A helical tyrosine, flanked by an isoleucine and a leucine, marked the site on UPF0358 protein LCA_1078 from Latilactobacillus, with several acidic side chains close by. The binder was an antibody Fv.

Target: MMIKQETIGYMTLKSDAAKIEALLTKQFDALCLSQCPIIEEIIDTQLFGFTKEVDFAKRVRLISDQEGSQLVNELETRINQLYLEIYQTQAQNEVHRN

Starting Fv: VH: QVQLQQPGAELVKPGASVKLSCKASGYIMLLRQMNWVKQRPGQGLEWIGNIDLHDGDTHYNEKFKNKATLTVDTSSSTAYMQLSSLTSDDSAVYYCANIAYVAAYWGQGTLVTVSA VL: DIVMTQAAPSVPVTPGESVSISCRSSKSLLKGGYRKRFYWFLQRPGQSPQLLIYRVSHLDSGVPDRFSGSGSGTAFTLRISRVEAEDVGVYYCLQLVSNTVTFGAGTKLELK

Here is the predicted structure of the unmutated complex.
């Protein structure tokens, strides 16, 4: 008897979300935000790609609509947290720069 | 803490020009676009244009292209908007605002009164 | 050009009620698929606008969790559960598209 587990589709999408988060973390750590005028475009492009991947997985029934929404929301939340952490750190550094 | 400082009021004569300032304190490089917004008494918000605080690049609402001129002093993090050929229709509160990916900041607004 | 429509210019409300405020865009905000530069602001009498929600659904720091935002494409909603007296004012939606900013006309929330 097989114990129910998260589907391979769901786990693969979680892994892909983690790769996107790791990529964006490297961009933020390199201070690209101060020298890269398109960082918000990079974020939006990565989220677009992930959303399309999720849409495909829903169409082929690898995940449910609810699972798809959860995956996108979780990644979006993590990206917002990363952006806010850098934003707040940069604001504090500007106050003490002189 | 990012703060946007604007003078409280300007009283000007019809036909004159006025130059409004918006000084950012606590500015970071992520806060590139400074927007200018008009609000007449009892009315809604109207976008005038914006300026990139880093390179001075501007975008204007077509309605305001011949009314407003946006400039920036990057060394002092101060954006400026000059309004020309003032009429009573230009009497309004003018806000500066920085609308970022995860945040937004508004100045207190400058009340411009055009009176003979 | 994009037009942002807030169909209700005023919404009367009794404290403790829940209310929804709608905003519609004349064009979809999803150029390139995932560009949700849509914001909600509250302007209380005599004050500058205050950010409530950024990018459709994310609460700004310090905003009570009785506020929520939702929507996609052309239709967006701000929901306020258990309205309080301090929530009165004019609610504006805003979007950013191609370096331009467009405001809705505002919806005034009034105590009744």
């Amino acid at each position: 008897m097989m114990i129910k587990q998260e589907t391979i589709g769901y786990m693969t999408l979680k892994s892909d979300a983690a790769k996107i988060e790791a990529l964006l973390t490297k961009q933020f750590d390199a201070l690209c935000l101060s020298q890269c005028p398109i960082i918000e475009e990079i974020i939006d492009t990565q989220l677009f790609g992930f959303t399309k991947e999720v849409d495909f997985a829903k169409r082929v029934r690898l995940i449910s609509d609810q699972e798809g929404s959860q995956l996108v929301n979780e990644l979006e939340t993590r990206i917002n947290q990363l952006y806010l952490e850098i934003y707040q750190t940069q604001a504090q550094n500007e106050v003490h720069r002189n | 803490q990012v703060q946007l400082q604007q003078p409280g009021a300007e009283l000007v004569k019809p036909g004159a020009s006025v130059k409004l300032s918006c000084k950012a304190s606590g500015y970071i490089m992520l806060l590139r676009q400074m927007n200018w917004v008009k609000q007449r008494p009892g009315q809604g918000l109207e976008w005038i244009g914006n300026i990139d605080l880093h390179d001075g690049d501007t975008h204007y609402n077509e309605k305001f292209k011949n009314k407003a001129t946006l400039t920036v002093d990057t060394s002092s993090s101060t954006a400026y908007m000059q309004l020309s050929s003032l009429t009573s229709d230009d009497s309004a509160v003018y806000y500066c605002a920085n609308i970022a990916y995860v945040a937004a900041y508004w100045g207190q607004g400058t009340l411009v009164t055009v009176s003979a | 050009d994009i037009v942002m429509t807030q169909a209700a210019p005023s919404v009367p409300v009794t404290p403790g009620e829940s209310v929804s405020i709608s905003c519609r865009s004349s064009k979809s905000l999803l150029k390139g698929g995932y560009r949700k530069r849509f914001y909600w602001f509250l302007q209380r009498p005599g004050q500058s606008p205050q950010l409530l929600i950024y990018r459709v659904s994310h609460l700004d720091s310090g905003v009570p969790d009785r506020f929520s935002g939702s929507g996609s494409g052309t239709a967006f909603t701000l929901r306020i559960s258990r309205v309080e007296a301090e929530d009165v004012g004019v609610y504006y939606c805003l979007q950013l598209v191609s370096n331009t900013v467009t405001f809705g006309a505002g919806t005034k929330l009034e105590l009744k």

All structures and outcomes here were computational predictions, not experimental measurements. Antibody residues are labelled heavy or light and numbered sequentially along each chain; all others belong to the target.

That tyrosine, Y83, lay against heavy Y101 and heavy V102 in CDR-H3, while light CDR-L1 faced E40, E41 and D44. Each mutant was compared with the template, the best design up to that point.

## Mutant 1

Heavy I28→V in CDR-H1 was combined with light G32→I and G33→R in CDR-L1. The isoleucine had grazed Y87, Q90 and E94, and both glycines had brushed F48. The mutant was expected to be a weaker binder and was dropped. It could not be placed reliably on the target, so the cause remained unclear.

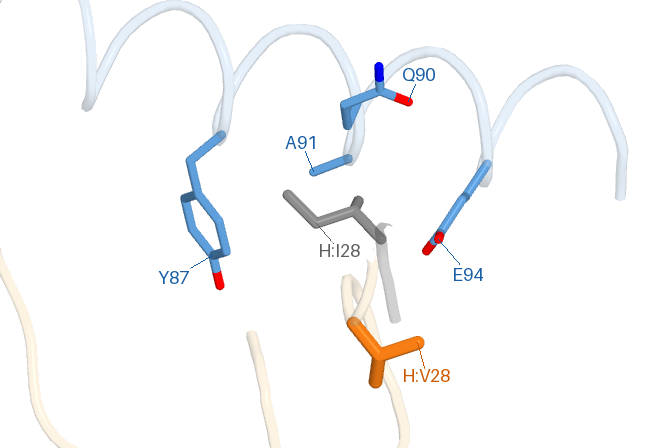
Heavy I28→V by Y87, Q90 and E94, with the old side chain gray, the new one orange and target residues blue. Dashes in these pictures mark polar contacts in a single prediction; the text follows the consensus of the predictions, so the two can differ.

## Mutant 2

Heavy A103→L in CDR-H3 and light L96→R in CDR-L3 replaced residues with no persistent target contact. The result was expected to be a stronger binder and became the template. The leucine settled against L84 and Y87, and the arginine formed a salt bridge with E40. Each suited its surroundings, one hydrophobic and one acidic, and either could have supplied the gain.

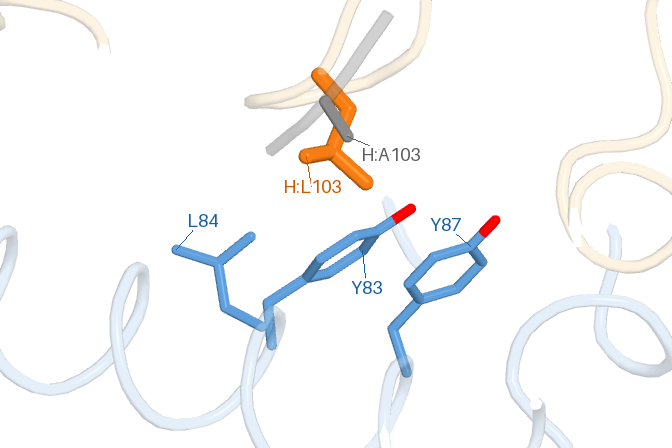
Heavy A103→L beside Y83, L84 and Y87.

## Mutant 3

Heavy M29→K altered a CDR-H1 residue that only skimmed S34. The prediction was a stronger binder, and the lysine was kept. It paired with E94, suggesting that a positive charge suited this edge of the site, though new contacts elsewhere, including light R37 with E41, may have contributed.

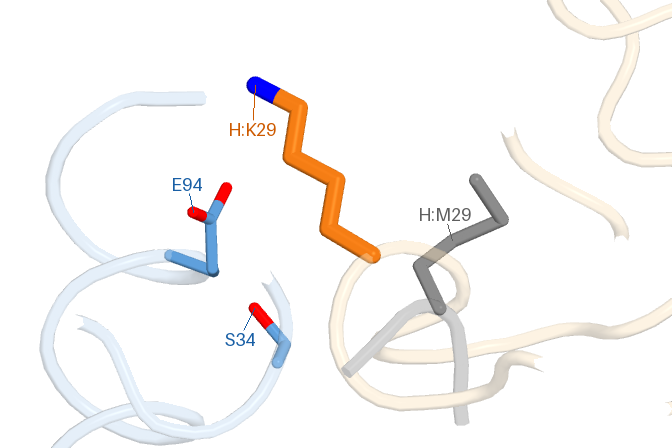
Heavy M29→K with S34 and E94.

## Mutant 4

Heavy L31→V, heavy Y101→S and light R96→K came together. The leucine had no lasting contact, the tyrosine lay against E40, I43, D44 and Y83, and the arginine bridged to E40. A much weaker binder was expected, and the template stood. No trustworthy pose emerged; losing the central ring was a plausible cause, but was not isolated.

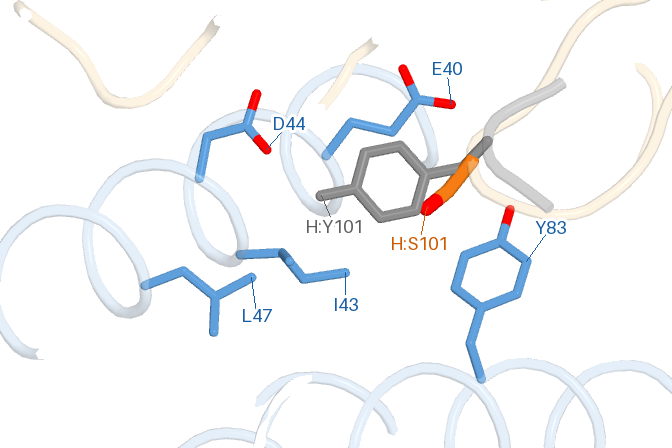
Heavy Y101→S among E40, I43, D44 and Y83.

## Mutant 5

CDR-L1 took light L30→A, G33→P and Y34→K. The leucine had made no regular contact, the glycine had grazed F48, and the tyrosine had rested on it. This mutant was expected to be a stronger binder, and all three substitutions were carried forward.

The proline packed against D44 and F48, the lysine hardly reached D44, and the alanine stayed clear. Light R35 traded E41 for F48, and heavy Y101 moved its hydrogen bond from D44 to N80. The interface had apparently resettled, so no single substitution could take the credit.

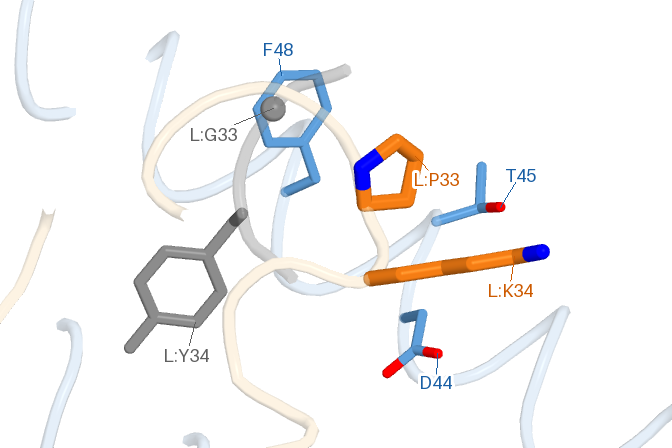
Light Y34→K and G33→P near D44, T45 and F48, with the old binder overlaid on the new pose.

## Mutant 6

Heavy K29→R accompanied light G32→S and, in CDR-L2, light H58→N. The lysine by now only brushed L33 and E94, and the glycine F48; the histidine lay on E76 and hydrogen-bonded to N80. Predicted binding was about the same, and the template stayed. The arginine bridged to E94 but approached the target's R97, perhaps offsetting attraction with repulsion. The serine and asparagine made only glancing contacts.

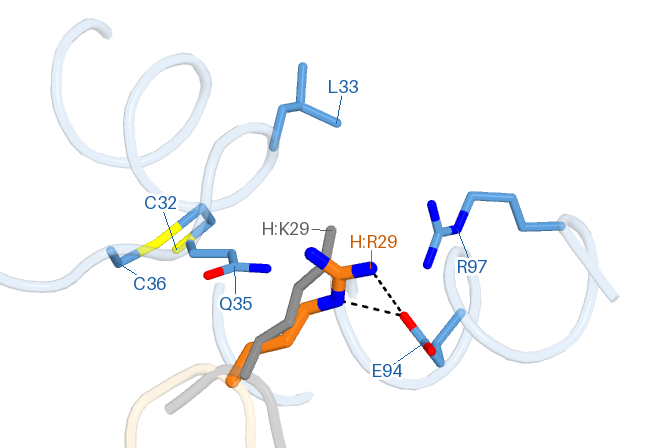
Heavy K29→R near L33, E94 and R97.

## Mutant 7

Light H58→N was then made alone, replacing the ring that touched E76 and N80. Neither a stronger nor a weaker binder was expected, and the histidine remained. Asparagine kept the hydrogen bond to N80, so the packing on E76 seemed dispensable.

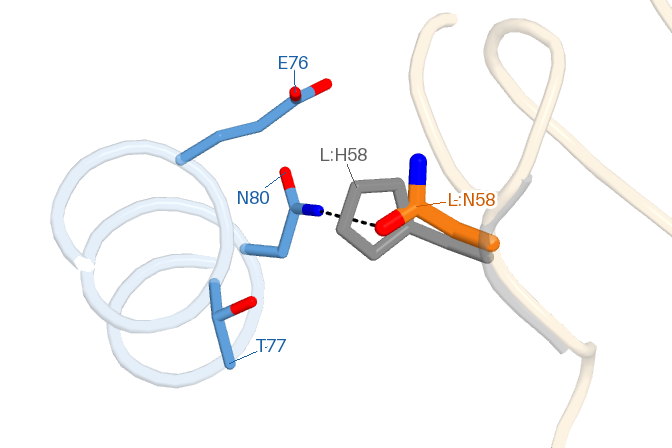
Light H58→N beside E76, T77 and N80.

## Mutant 8

Heavy Y101→R was paired with light R35→H. The tyrosine had contacted E40, I43, N80 and Y83, while the arginine had lain on F48 and hydrogen-bonded to T51. The pair was expected to make a far weaker binder and was discarded. Heavy R101 gained a salt bridge with D44 but lost the packing on N80 and the bond to its backbone; light H35 kept F48 but not T51. Added charge probably could not replace the ring's fit, though both substitutions may have mattered.

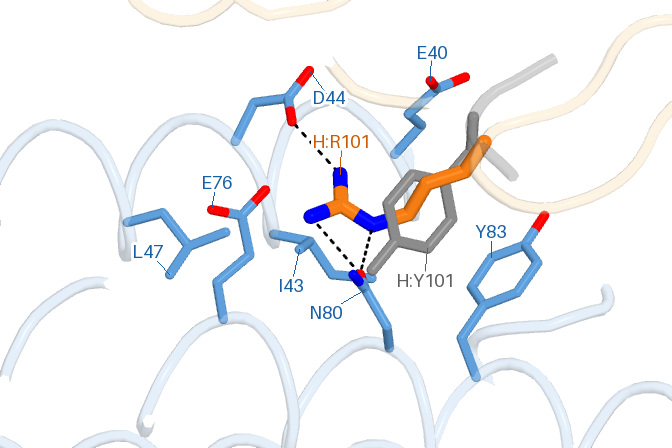
Heavy Y101→R among E40, I43, D44, N80 and Y83.

## Mutant 9

Heavy Y101→I came with light P33→G and Y39→W in CDR-L1. The heavy tyrosine had spanned E40, I43, N80 and Y83, the proline had covered D44 and F48, and the light tyrosine had just reached E40. A far weaker binder was predicted, leaving the template in place. There was no dependable pose to interpret, although two well-packed side chains had been removed at once.

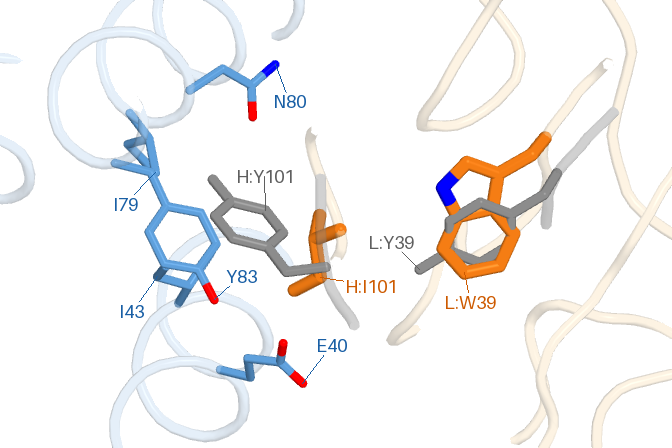
Heavy Y101→I and light Y39→W near E40, I43, N80 and Y83.

## Mutant 10

Heavy Y101→L changed only the residue spanning E40, I43, N80 and Y83. It was expected to give a weaker binder and was not retained. Leucine preserved the backbone hydrogen bond to E40 and the packing on E40 and I43, but lost N80 and Y83. Hydrophobicity alone seemed insufficient without tyrosine's ring and hydroxyl.

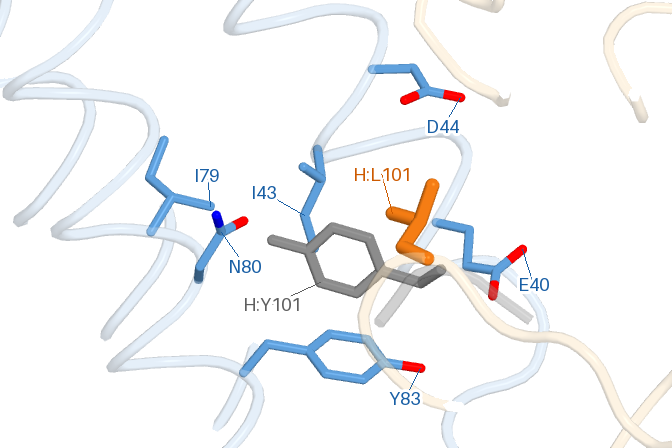
Heavy Y101→L with E40, I43, N80 and Y83.

## Mutant 11

Heavy K29→R and light G32→S returned with light R35→G. The first two sites had only grazed the target, whereas light R35 had engaged F48 and T51. The mutant was expected to be a comparable binder, so the template held. Heavy R29 leaned on L33, the serine still skimmed F48, and the new glycine made no stable contact. Light R35 therefore looked expendable, unless the other changes compensated.

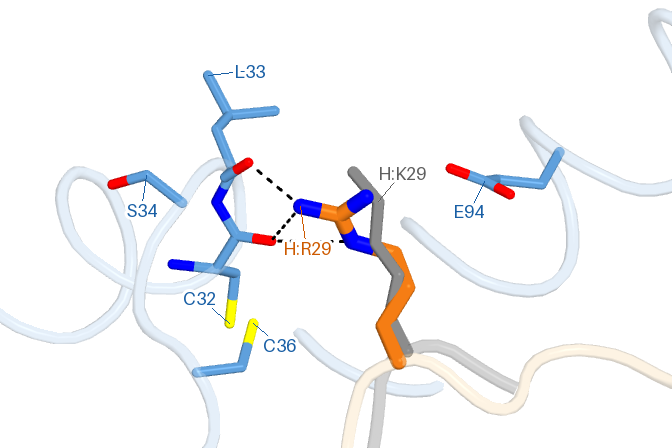
Heavy K29→R near L33, S34 and E94.

## Mutant 12

Light R37→Y replaced the CDR-L1 arginine that formed salt bridges with both E40 and D44. This single substitution was expected to produce a much weaker binder and was rejected. Tyrosine packed against D44 and hydrogen-bonded to it, but a neutral ring presumably could not satisfy neighbouring carboxylates as arginine had. Heavy Y101 also lost its packing on N80.

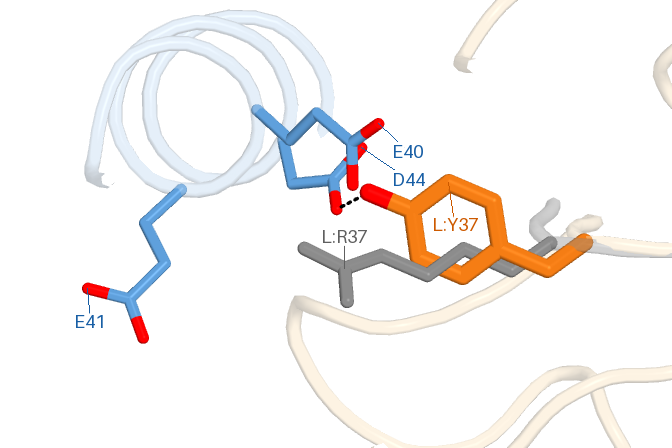
Light R37→Y facing E40, E41 and D44.

## Mutant 13

Heavy Y27→K in CDR-H1 joined light G32→N and P33→T. The tyrosine had lain along Y87, Q90, A91 and E94, the glycine had brushed F48, and the proline had sat on D44 and F48. Again the expectation was a much weaker binder, and nothing was kept. The lysine held Y87 and A91 but not Q90 or E94, the asparagine merely grazed F48, and the threonine disengaged. Lost packing at both ends of the site was the likely cost.

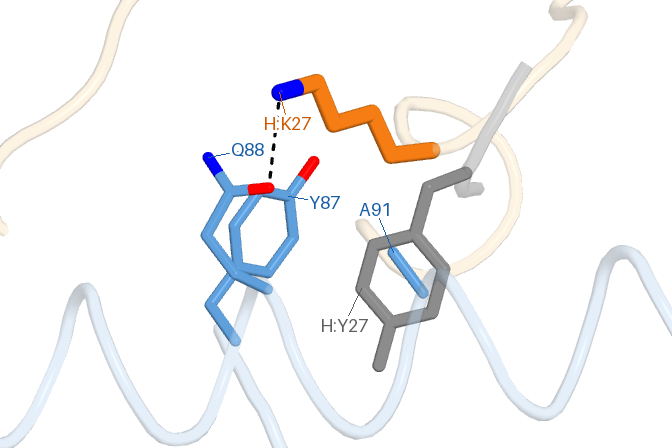
Heavy Y27→K by Y87, Q88 and A91, with the old binder overlaid on the new pose.

## Mutant 14

Heavy L30→F in CDR-H1 and heavy L103→S replaced leucines resting on Y87 and L84, respectively. A weaker binder was expected, and both leucines stayed. The phenylalanine spread across L33, S34, Y87 and Q90, but the serine left L84, and heavy Y101 shifted from N80 toward D44. Extra contact at the rim apparently did not repay the losses around CDR-H3.

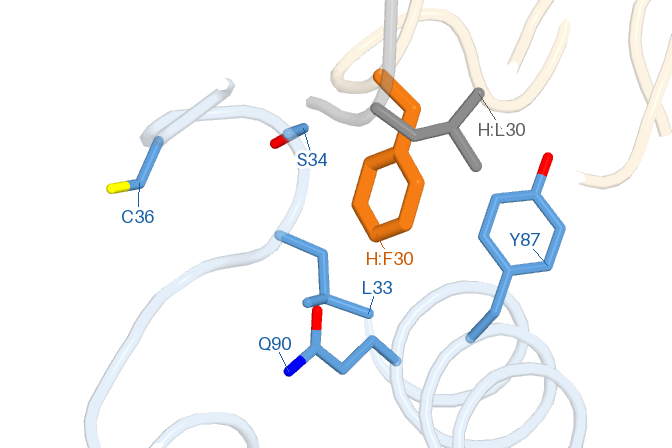
Heavy L30→F among L33, S34, Y87 and Q90.

## Mutant 15

Light R55→K shortened a CDR-L2 side chain that bridged to both D44 and E76. Despite the conserved charge, it was expected to be a weaker binder and was set aside. Lysine kept E76 and hydrogen-bonded to N80, but lost D44. Arginine's broader guanidinium probably served the two acids better.

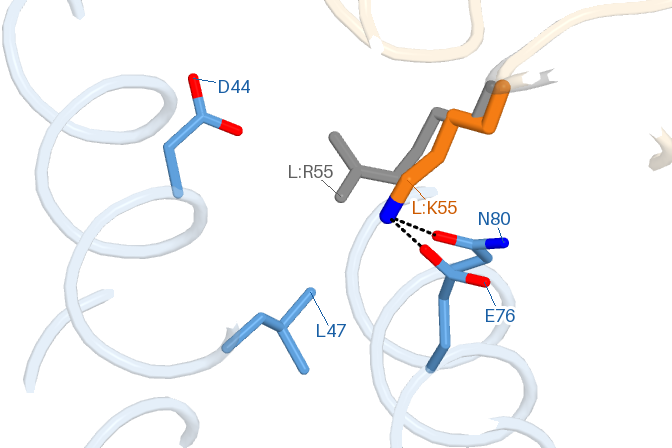
Light R55→K with D44, E76 and N80.

## What the predictions favored

Mutant 5 was the best design, expected to be a far stronger binder than the start, with a confidently modelled interface. It carried heavy M29→K and A103→L, and light L30→A, G33→P, Y34→K and L96→R.

Final Fv: VH: QVQLQQPGAELVKPGASVKLSCKASGYIKLLRQMNWVKQRPGQGLEWIGNIDLHDGDTHYNEKFKNKATLTVDTSSSTAYMQLSSLTSDDSAVYYCANIAYVLAYWGQGTLVTVSA VL: DIVMTQAAPSVPVTPGESVSISCRSSKSLAKGPKRKRFYWFLQRPGQSPQLLIYRVSHLDSGVPDRFSGSGSGTAFTLRISRVEAEDVGVYYCLQRVSNTVTFGAGTKLELK

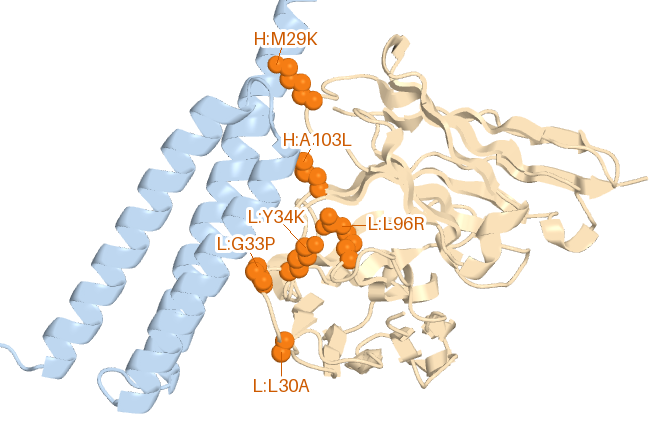
The final complex, with the target pale blue, the binder pale orange and side chains that differ from the start as orange spheres.

The predictions favored a central tyrosine at heavy 101, packed against I43 and Y83 and hydrogen-bonded to N80, with hydrophobic heavy V102 and L103 covering L84. For the acidic patch of E40, D44 and E76, they favored arginines at light 37 and 55, each engaging two carboxylates. Light R96 on E40, light P33 on F48 and heavy Y27 along Y87 also looked useful, though none was varied alone.

Heavy 29, where lysine was predicted to beat methionine, appeared to accept either basic residue, and light 35 and 58 seemed tolerant. The changes to avoid were replacing heavy Y101, neutralizing light R37, and assuming that lysine could stand in for an arginine shared between two acids.